User: Here is the target, a HigA2-like helix-turn-helix domain-containing protein from a Poribacteria bacterium: MKKEKKKIKKSSIDAFNDSADSNSDEAFIKTRFAVIIRDVMIERGLEGGKAAETLDINKSEADALLKGKFSDFSLGCLLSLLDRLDIYVEFVVHEIPPGEPPKGLRISTSF

And here is the starting binder, a nanobody: EVQLVESGGGLVQAGDSLRLSCTASGRISGSDFYAWFRQAPGKEREFVSVIVPSSGVTDYADSVRGRFSISADSAKNTVYLQMNSLKPEDTAVYYCAVNLVEGNDPDLGFRSIKHWGQGTQVTVSS

This is the structural model for those sequences.
Amino acid sequence: MKKEKKKIKKSSIDAFNDSADSNSDEAFIKTRFAVIIRDVMIERGLEGGKAAETLDINKSEADALLKGKFSDFSLGCLLSLLDRLDIYVEFVVHEIPPGEPPKGLRISTSF
Amino acid sequence: EVQLVESGGGLVQAGDSLRLSCTASGRISGSDFYAWFRQAPGKEREFVSVIVPSSGVTDYADSVRGRFSISADSAKNTVYLQMNSLKPEDTAVYYCAVNLVEGNDPDLGFRSIKHWGQGTQVTVSS
């Protein structure tokens, strides 16, 4: 008995989202981490030499972070900054159930 | 409910500048983020830039870093993309997108964005 082939139609929005490259996923993660880092720096009064010492970066980099300029920081650097701020990061990996669409990356915060 | 309208595209020469605008016609919160994507003929849509207006956080794709600048005017619900030193490789349809806190899951990435503009053509001739 031959299995009938099903034609699956996606909306134009769904098709676009499925074709987004890995750079867009990385940009999302960096953006979410950048917001957290900047907000924590502001909340704790970390600026200038105090920020540079706490984060183990130079003052120019600390100033850039406070201005929201995170483009030159790699994802690994941002993870190191989160660690120096005592922000716990947990990675949870899920297998997508058979037949479900790709879901992309998710970041949930507890605060 | 929310509609995004891009403007500012056109035909220019290599080395020229253009400024794209994206205006939202609905309520936008400061925690939303705006992104620019572009799609060249025969290519996949690629990330260009992102801004989070409430925090001022910005990021750029490597291919445009140093040449493009994203900004927001929250009072006008408008996001801008200033494109300097344009190259033929920048030729594409540019799309504005927003991830709204209401009606979206803000924990999900750009792949879940549901609010897109119709796009504006940018053509850079050599």

Where do they meet?

Advisor: Every structure and outcome here reflects a computed prediction of the interface, with nothing measured in a lab. Numbering is sequential along each chain, rather than by an antibody scheme.

The site centers on the target's helical stretch from S24 to R38, flanked by loops around G68 to D72 and L105 to S108. The binder's CDR2 covers the target's T31, A34 and V35 and reaches the first loop. CDR3 meets the target's D25, F28, R32 and the second loop, while the binder's framework F37 and F47 rest against target S24.

User: Does D107L improve predicted binding?

Advisor: No, it makes predicted binding worse. The binder's D107 forms salt bridges with target R32 and R106 and hydrogen bonds with I107 and S108. Leucine may suit these polar surroundings poorly, but the variant's pose is too uncertain to say what it touches.

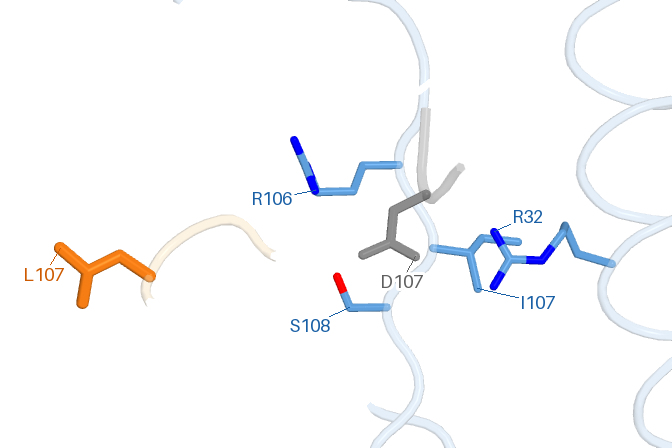
D107L is laid onto the earlier pose beside target R32, R106, I107 and S108, with the old side chain gray, the new one orange and target residues blue. These views use one predicted model apiece and draw its polar contacts as dashes; the text counts only contacts that most of the models share.

User: Identify the impact of D107T on modelled binding strength.

Advisor: Modelled strength is essentially unaffected, and D107 stays. Threonine gives up the salt bridges but keeps the backbone hydrogen bond with target I107 and packs against target F28. A small polar residue can apparently do without the charge here.

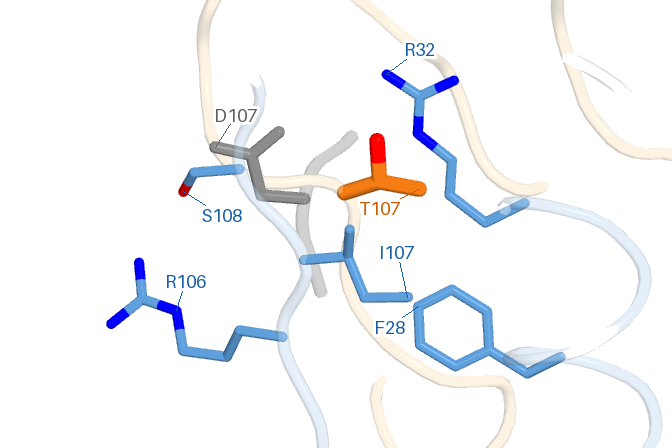
D107T is shown with target F28, R32, R106, I107 and S108.

User: What does G109Q/S112A do to binding in the prediction?

Advisor: It weakens predicted binding, so neither change is kept. The binder's G109 has a backbone hydrogen bond with target L105, whereas glutamine only grazes target I107. Binder position 112 makes no lasting contact either way. The pose shifts, and binder T58 loses its hydrogen bond to target G68. Glutamine may fit badly, though it is not tested alone.

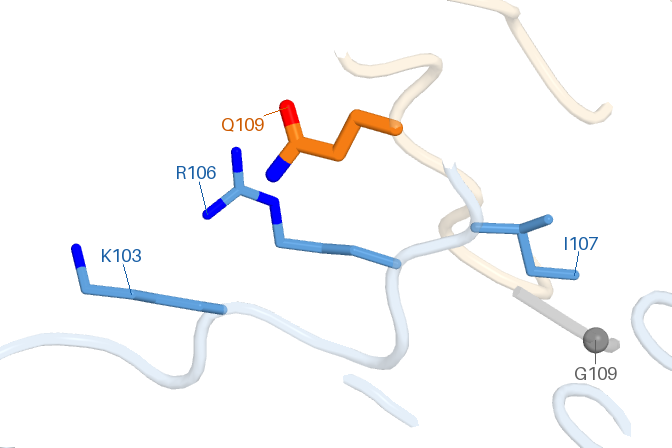
G109Q is shown near target K103, R106 and I107, with the old binder laid onto the new pose.

User: Would L108F be expected to make the binder better?

Advisor: Probably, yes, and it becomes the working design. Leucine packs against target R106, and phenylalanine reaches target K103 as well. A broad ring plausibly suits the long hydrocarbon stems of these side chains. Binder D32 also gains a salt bridge with target R32, although binder D105 and D107 lose contacts with the target's loop.

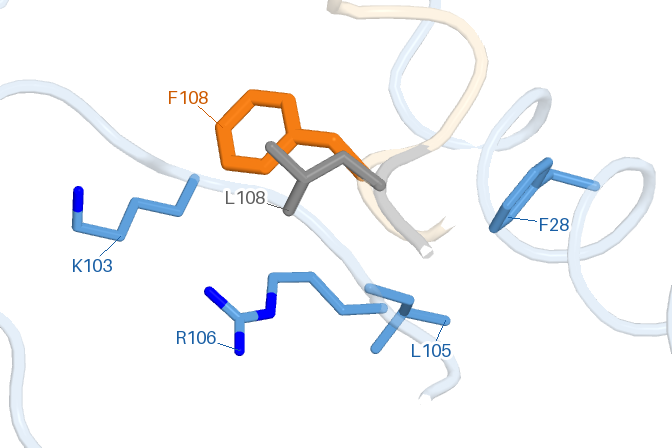
L108F is shown with target F28, K103, L105 and R106.

User: Claim: T58S/R111W and the working design are predicted to bind about equally. True or false?

Advisor: False; the variant is predicted to bind worse and is set aside. Serine preserves the binder's backbone hydrogen bond with target G68. Tryptophan trades R111's salt bridge with target D25 for packing against target P102, and the pose shifts. The lost charge pair is a likely cause, but the changes are not separated.

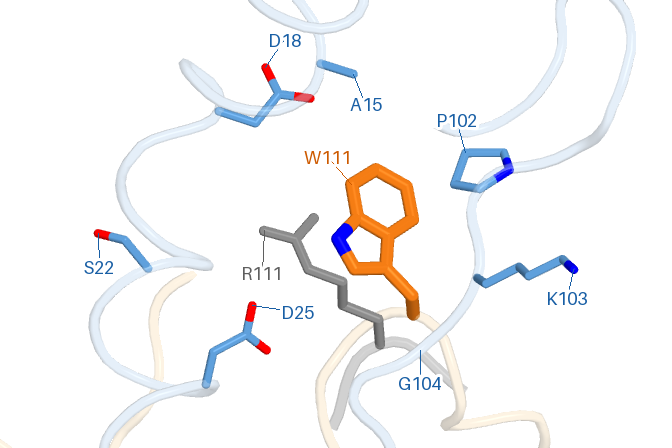
R111W is shown with target residues including D25, P102, K103 and G104.

User: Does D107K improve computed binding?

Advisor: No, computed binding gets worse, so aspartate remains. In the working design, D107 only brushes the target. Lysine packs against target R32 and makes a backbone hydrogen bond with target I107, but it brings a positive charge up to that arginine. Repulsion probably outweighs the added contact.

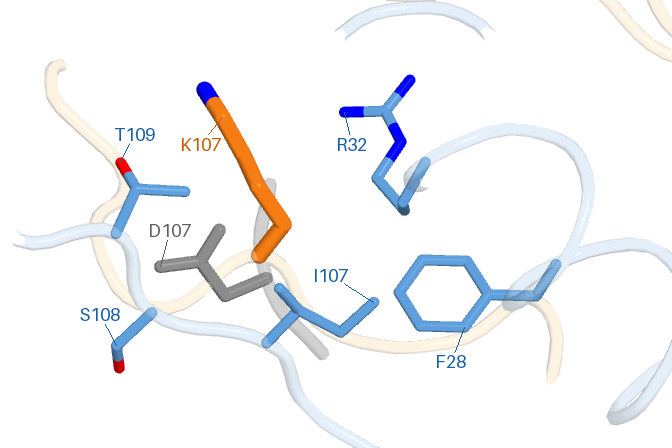
D107K is shown with target F28, R32, I107, S108 and T109.

User: How does D59M affect predicted binding strength?

Advisor: Predicted strength increases, and M59 joins F108 in the working design. Aspartate has a salt bridge with target K30 and a hydrogen bond to target S71. Methionine instead packs against the target's K30, T31, F70 and S71. A flexible hydrophobic chain seems to fill this space between helix and loop better than a short charged one. Binder D107 also regains its salt bridge with target R106.

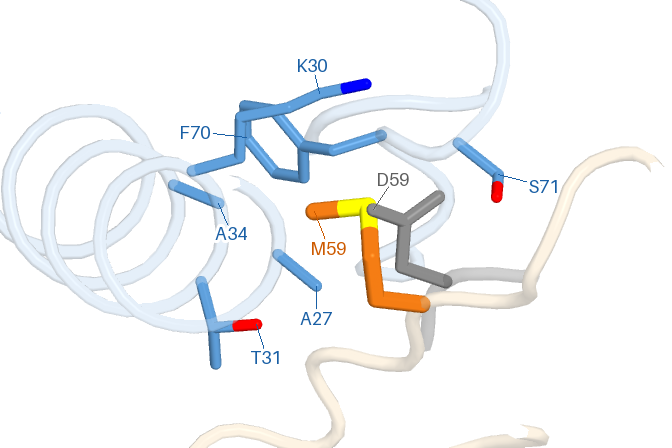
D59M is shown with target A27, K30, T31, A34, F70 and S71.

User: What does D105S do to modelled binding?

Advisor: Nothing notable; modelled binding holds steady, and D105 stays. The binder's D105 no longer has a consistent target contact, and serine makes none either, so there seems little to gain or lose.

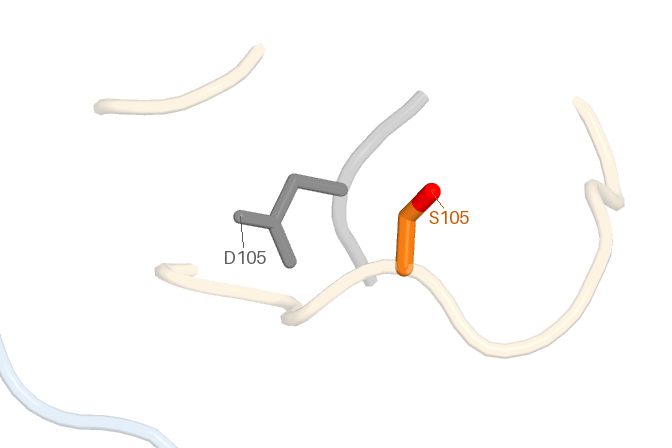
D105S is shown with the old binder laid onto the new pose and no target residue close enough to draw.

User: Would G56W make the binder better in the prediction?

Advisor: Probably not; it looks unchanged and is not adopted. Glycine skims target K67 and G68, and tryptophan adds only a glancing contact with target R38. The position apparently has room for bulk but offers the ring no pocket.

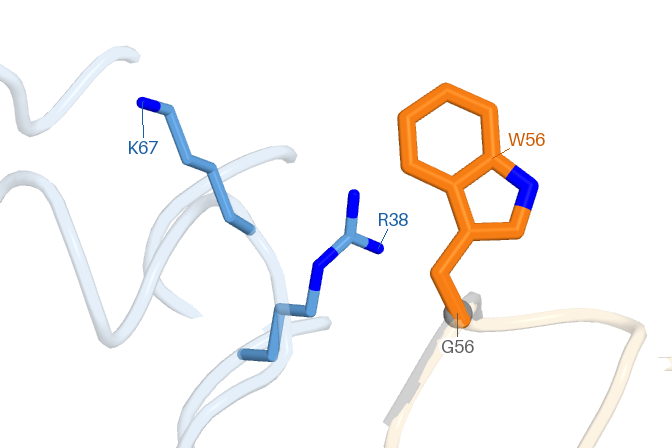
G56W is shown with target R38 and K67.

User: Claim: F33Y/V52T matches the working design in predicted binding. True or false?

Advisor: False; its predicted binding is weaker, and it is dropped. The binder's F33 lightly touches target F28 and R32, while tyrosine packs against target T31, R32 and V35 and hydrogen bonds to R32. Threonine keeps V52's contact with target V35. These contacts don't explain the loss. A hydroxyl against hydrophobic V35 might be costly, but neither change is tested alone.

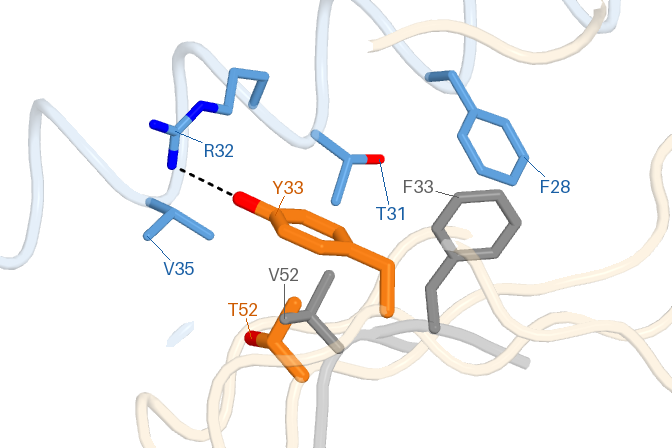
F33Y/V52T is shown with target F28, T31, R32 and V35.

User: Does V57A/R111M improve expected binding?

Advisor: No, expected binding is far worse, and the working design stands. The binder's V57 packs against target A34, V35 and F70, and R111 pairs with target D25. The variant has no reliable pose. Shrinking the valine and removing the charge may undermine separate anchors, in unknown proportions.

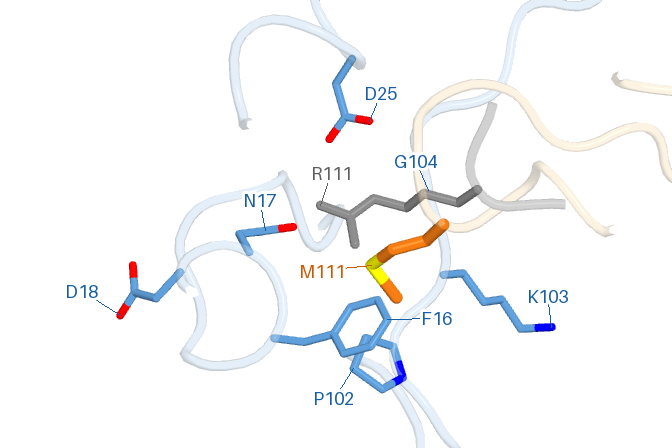
R111M is shown with target residues including D25, P102, K103 and G104.

User: Identify the impact of S55G/V57F on computed binding strength.

Advisor: Computed strength falls sharply, so both changes are discarded. Glycine loses S55's packing against target V35 and its backbone hydrogen bond to target R38. Phenylalanine keeps valine's partners and adds target R38 and G68, but binder V50 and V52 lose contact with target T31 and V35. The ring may prop CDR2 off the helix, or glycine may loosen the turn.

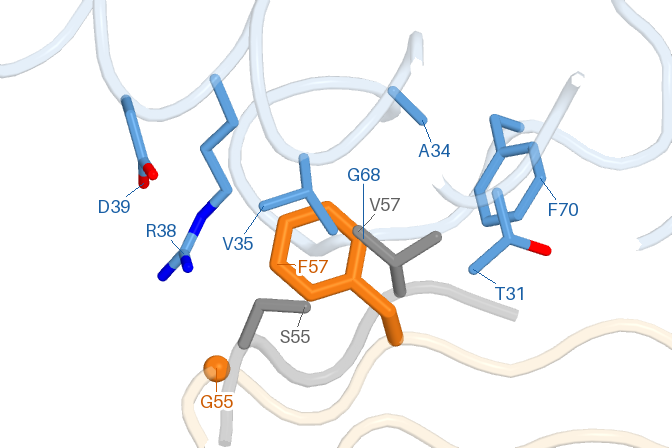
S55G/V57F is shown with target T31, A34, V35, R38, D39, G68 and F70.

User: What does G56S/G109N do to predicted binding?

Advisor: It strengthens predicted binding, and both changes enter the working design. Serine, like glycine, only skims target K67 and G68. The binder's G109 by now just grazes target F28, whereas asparagine packs against target F28 and L105 and hydrogen bonds to the backbone of K103 and L105. Its short amide may fit where the longer glutamine does not. The contacts point to N109, but its effect is not isolated from that of S56.

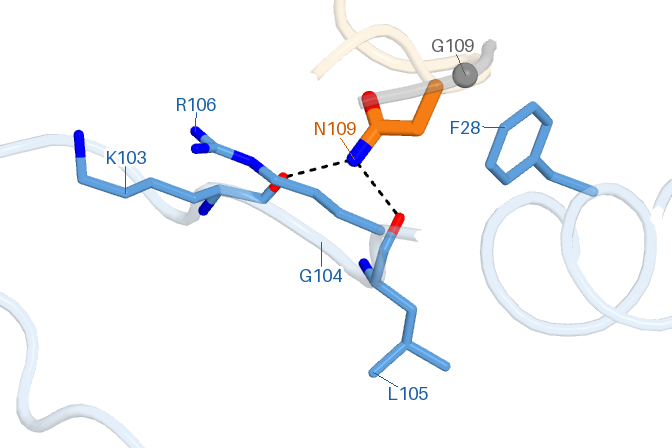
G109N is shown with target F28, K103, G104, L105 and R106.

User: Would S55R/N109G be expected to make the binder better?

Advisor: Probably not; it looks far worse and is not carried forward. Arginine keeps the binder's backbone hydrogen bond to target R38 and adds packing against target V35 and a salt bridge with target D39. However, glycine gives up N109's hydrogen bonds and packing, and binder V57 slips from target A34 and F70. This fits a useful role for N109, though arginine may share the blame.

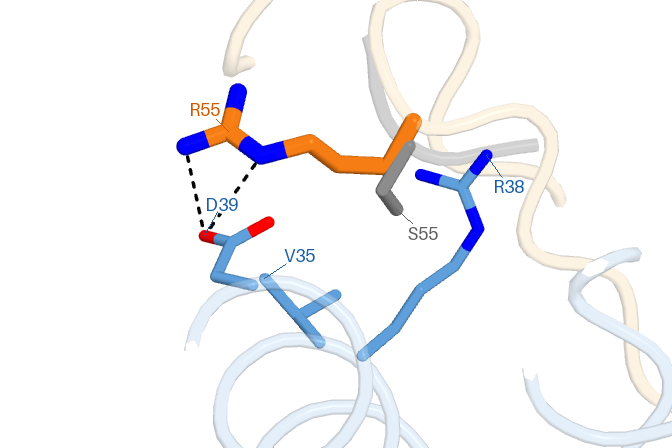
S55R is shown with target V35, R38 and D39.

User: Claim: S55R/P106T and the working design have about equal modelled affinity. True or false?

Advisor: False; the variant's modelled affinity is lower, so it is passed over. Arginine again pairs with target D39, and binder V57 again loses target A34. Threonine, like proline, makes only faint contact around target I107 and S108. The new salt bridge is not enough for a net gain, and either change could be responsible.

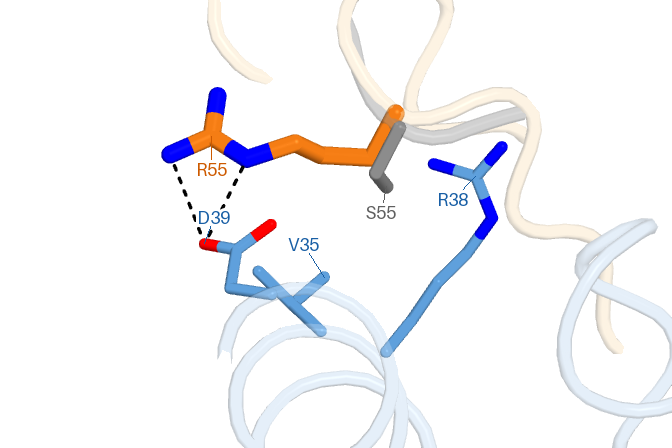
S55R is shown beside target V35, R38 and D39.

User: Does P106T alone improve predicted binding?

Advisor: No, it makes predicted binding worse, and proline stays. Where proline hardly touches the target, threonine now hydrogen bonds with target R32 and the backbone of I107. Yet binder N109 loses its hydrogen bonds to target K103 and L105. Proline's rigidity may help shape CDR3. This change could also account for the previous trial's decline, leaving the effect of S55R unresolved.

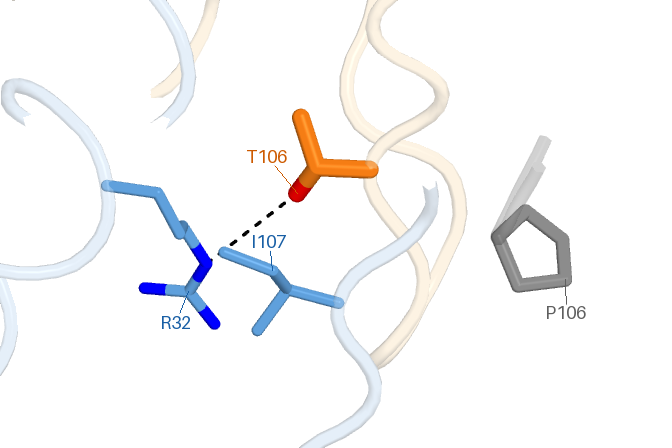
P106T is shown near target R32 and I107, with the old binder laid onto the new pose.

User: Which design comes out best overall, and what does this target want?

Advisor: The best carries G56S/D59M/L108F/G109N. It is predicted to bind far better than the start, with a confidently modelled interface. Its sequence is: EVQLVESGGGLVQAGDSLRLSCTASGRISGSDFYAWFRQAPGKEREFVSVIVPSSSVTMYADSVRGRFSISADSAKNTVYLQMNSLKPEDTAVYYCAVNLVEGNDPDFNFRSIKHWGQGTQVTVSS

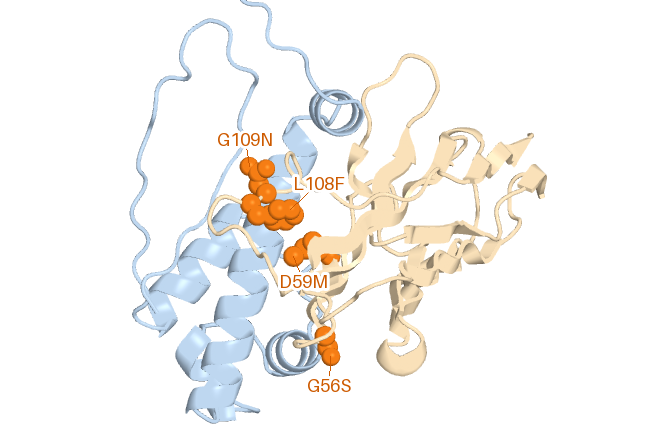
The final complex is shown with the target pale blue, the binder pale orange and the side chains that differ from the start as orange spheres.

Along the target's T31, A34, V35 and F70, the predictions favor moderately sized hydrophobic side chains: valines at binder positions 50, 52 and 57, and methionine at 59. Around target F28 and the K103 to R106 loop, they favor phenylalanine at 108, which ends up against F28 alongside binder F110, and probably asparagine at 109, held in a loop with proline at 106. Binder R111 appears worth keeping opposite target D25, and position 107 suits a small acidic or polar residue. Untested framework residues also take part, with binder R45, Y95 and W116 packing against target F16.

The predictions disfavor leucine or lysine at binder position 107 and threonine at 106. Paired changes also argue, less firmly, against resizing V57, replacing R111 or putting glutamine at 109. Binder positions 56 and 105 look tolerant. Throughout, a new contact tends to pay only when the existing packing along the helix and the hydrogen bonds to the target's loops survive.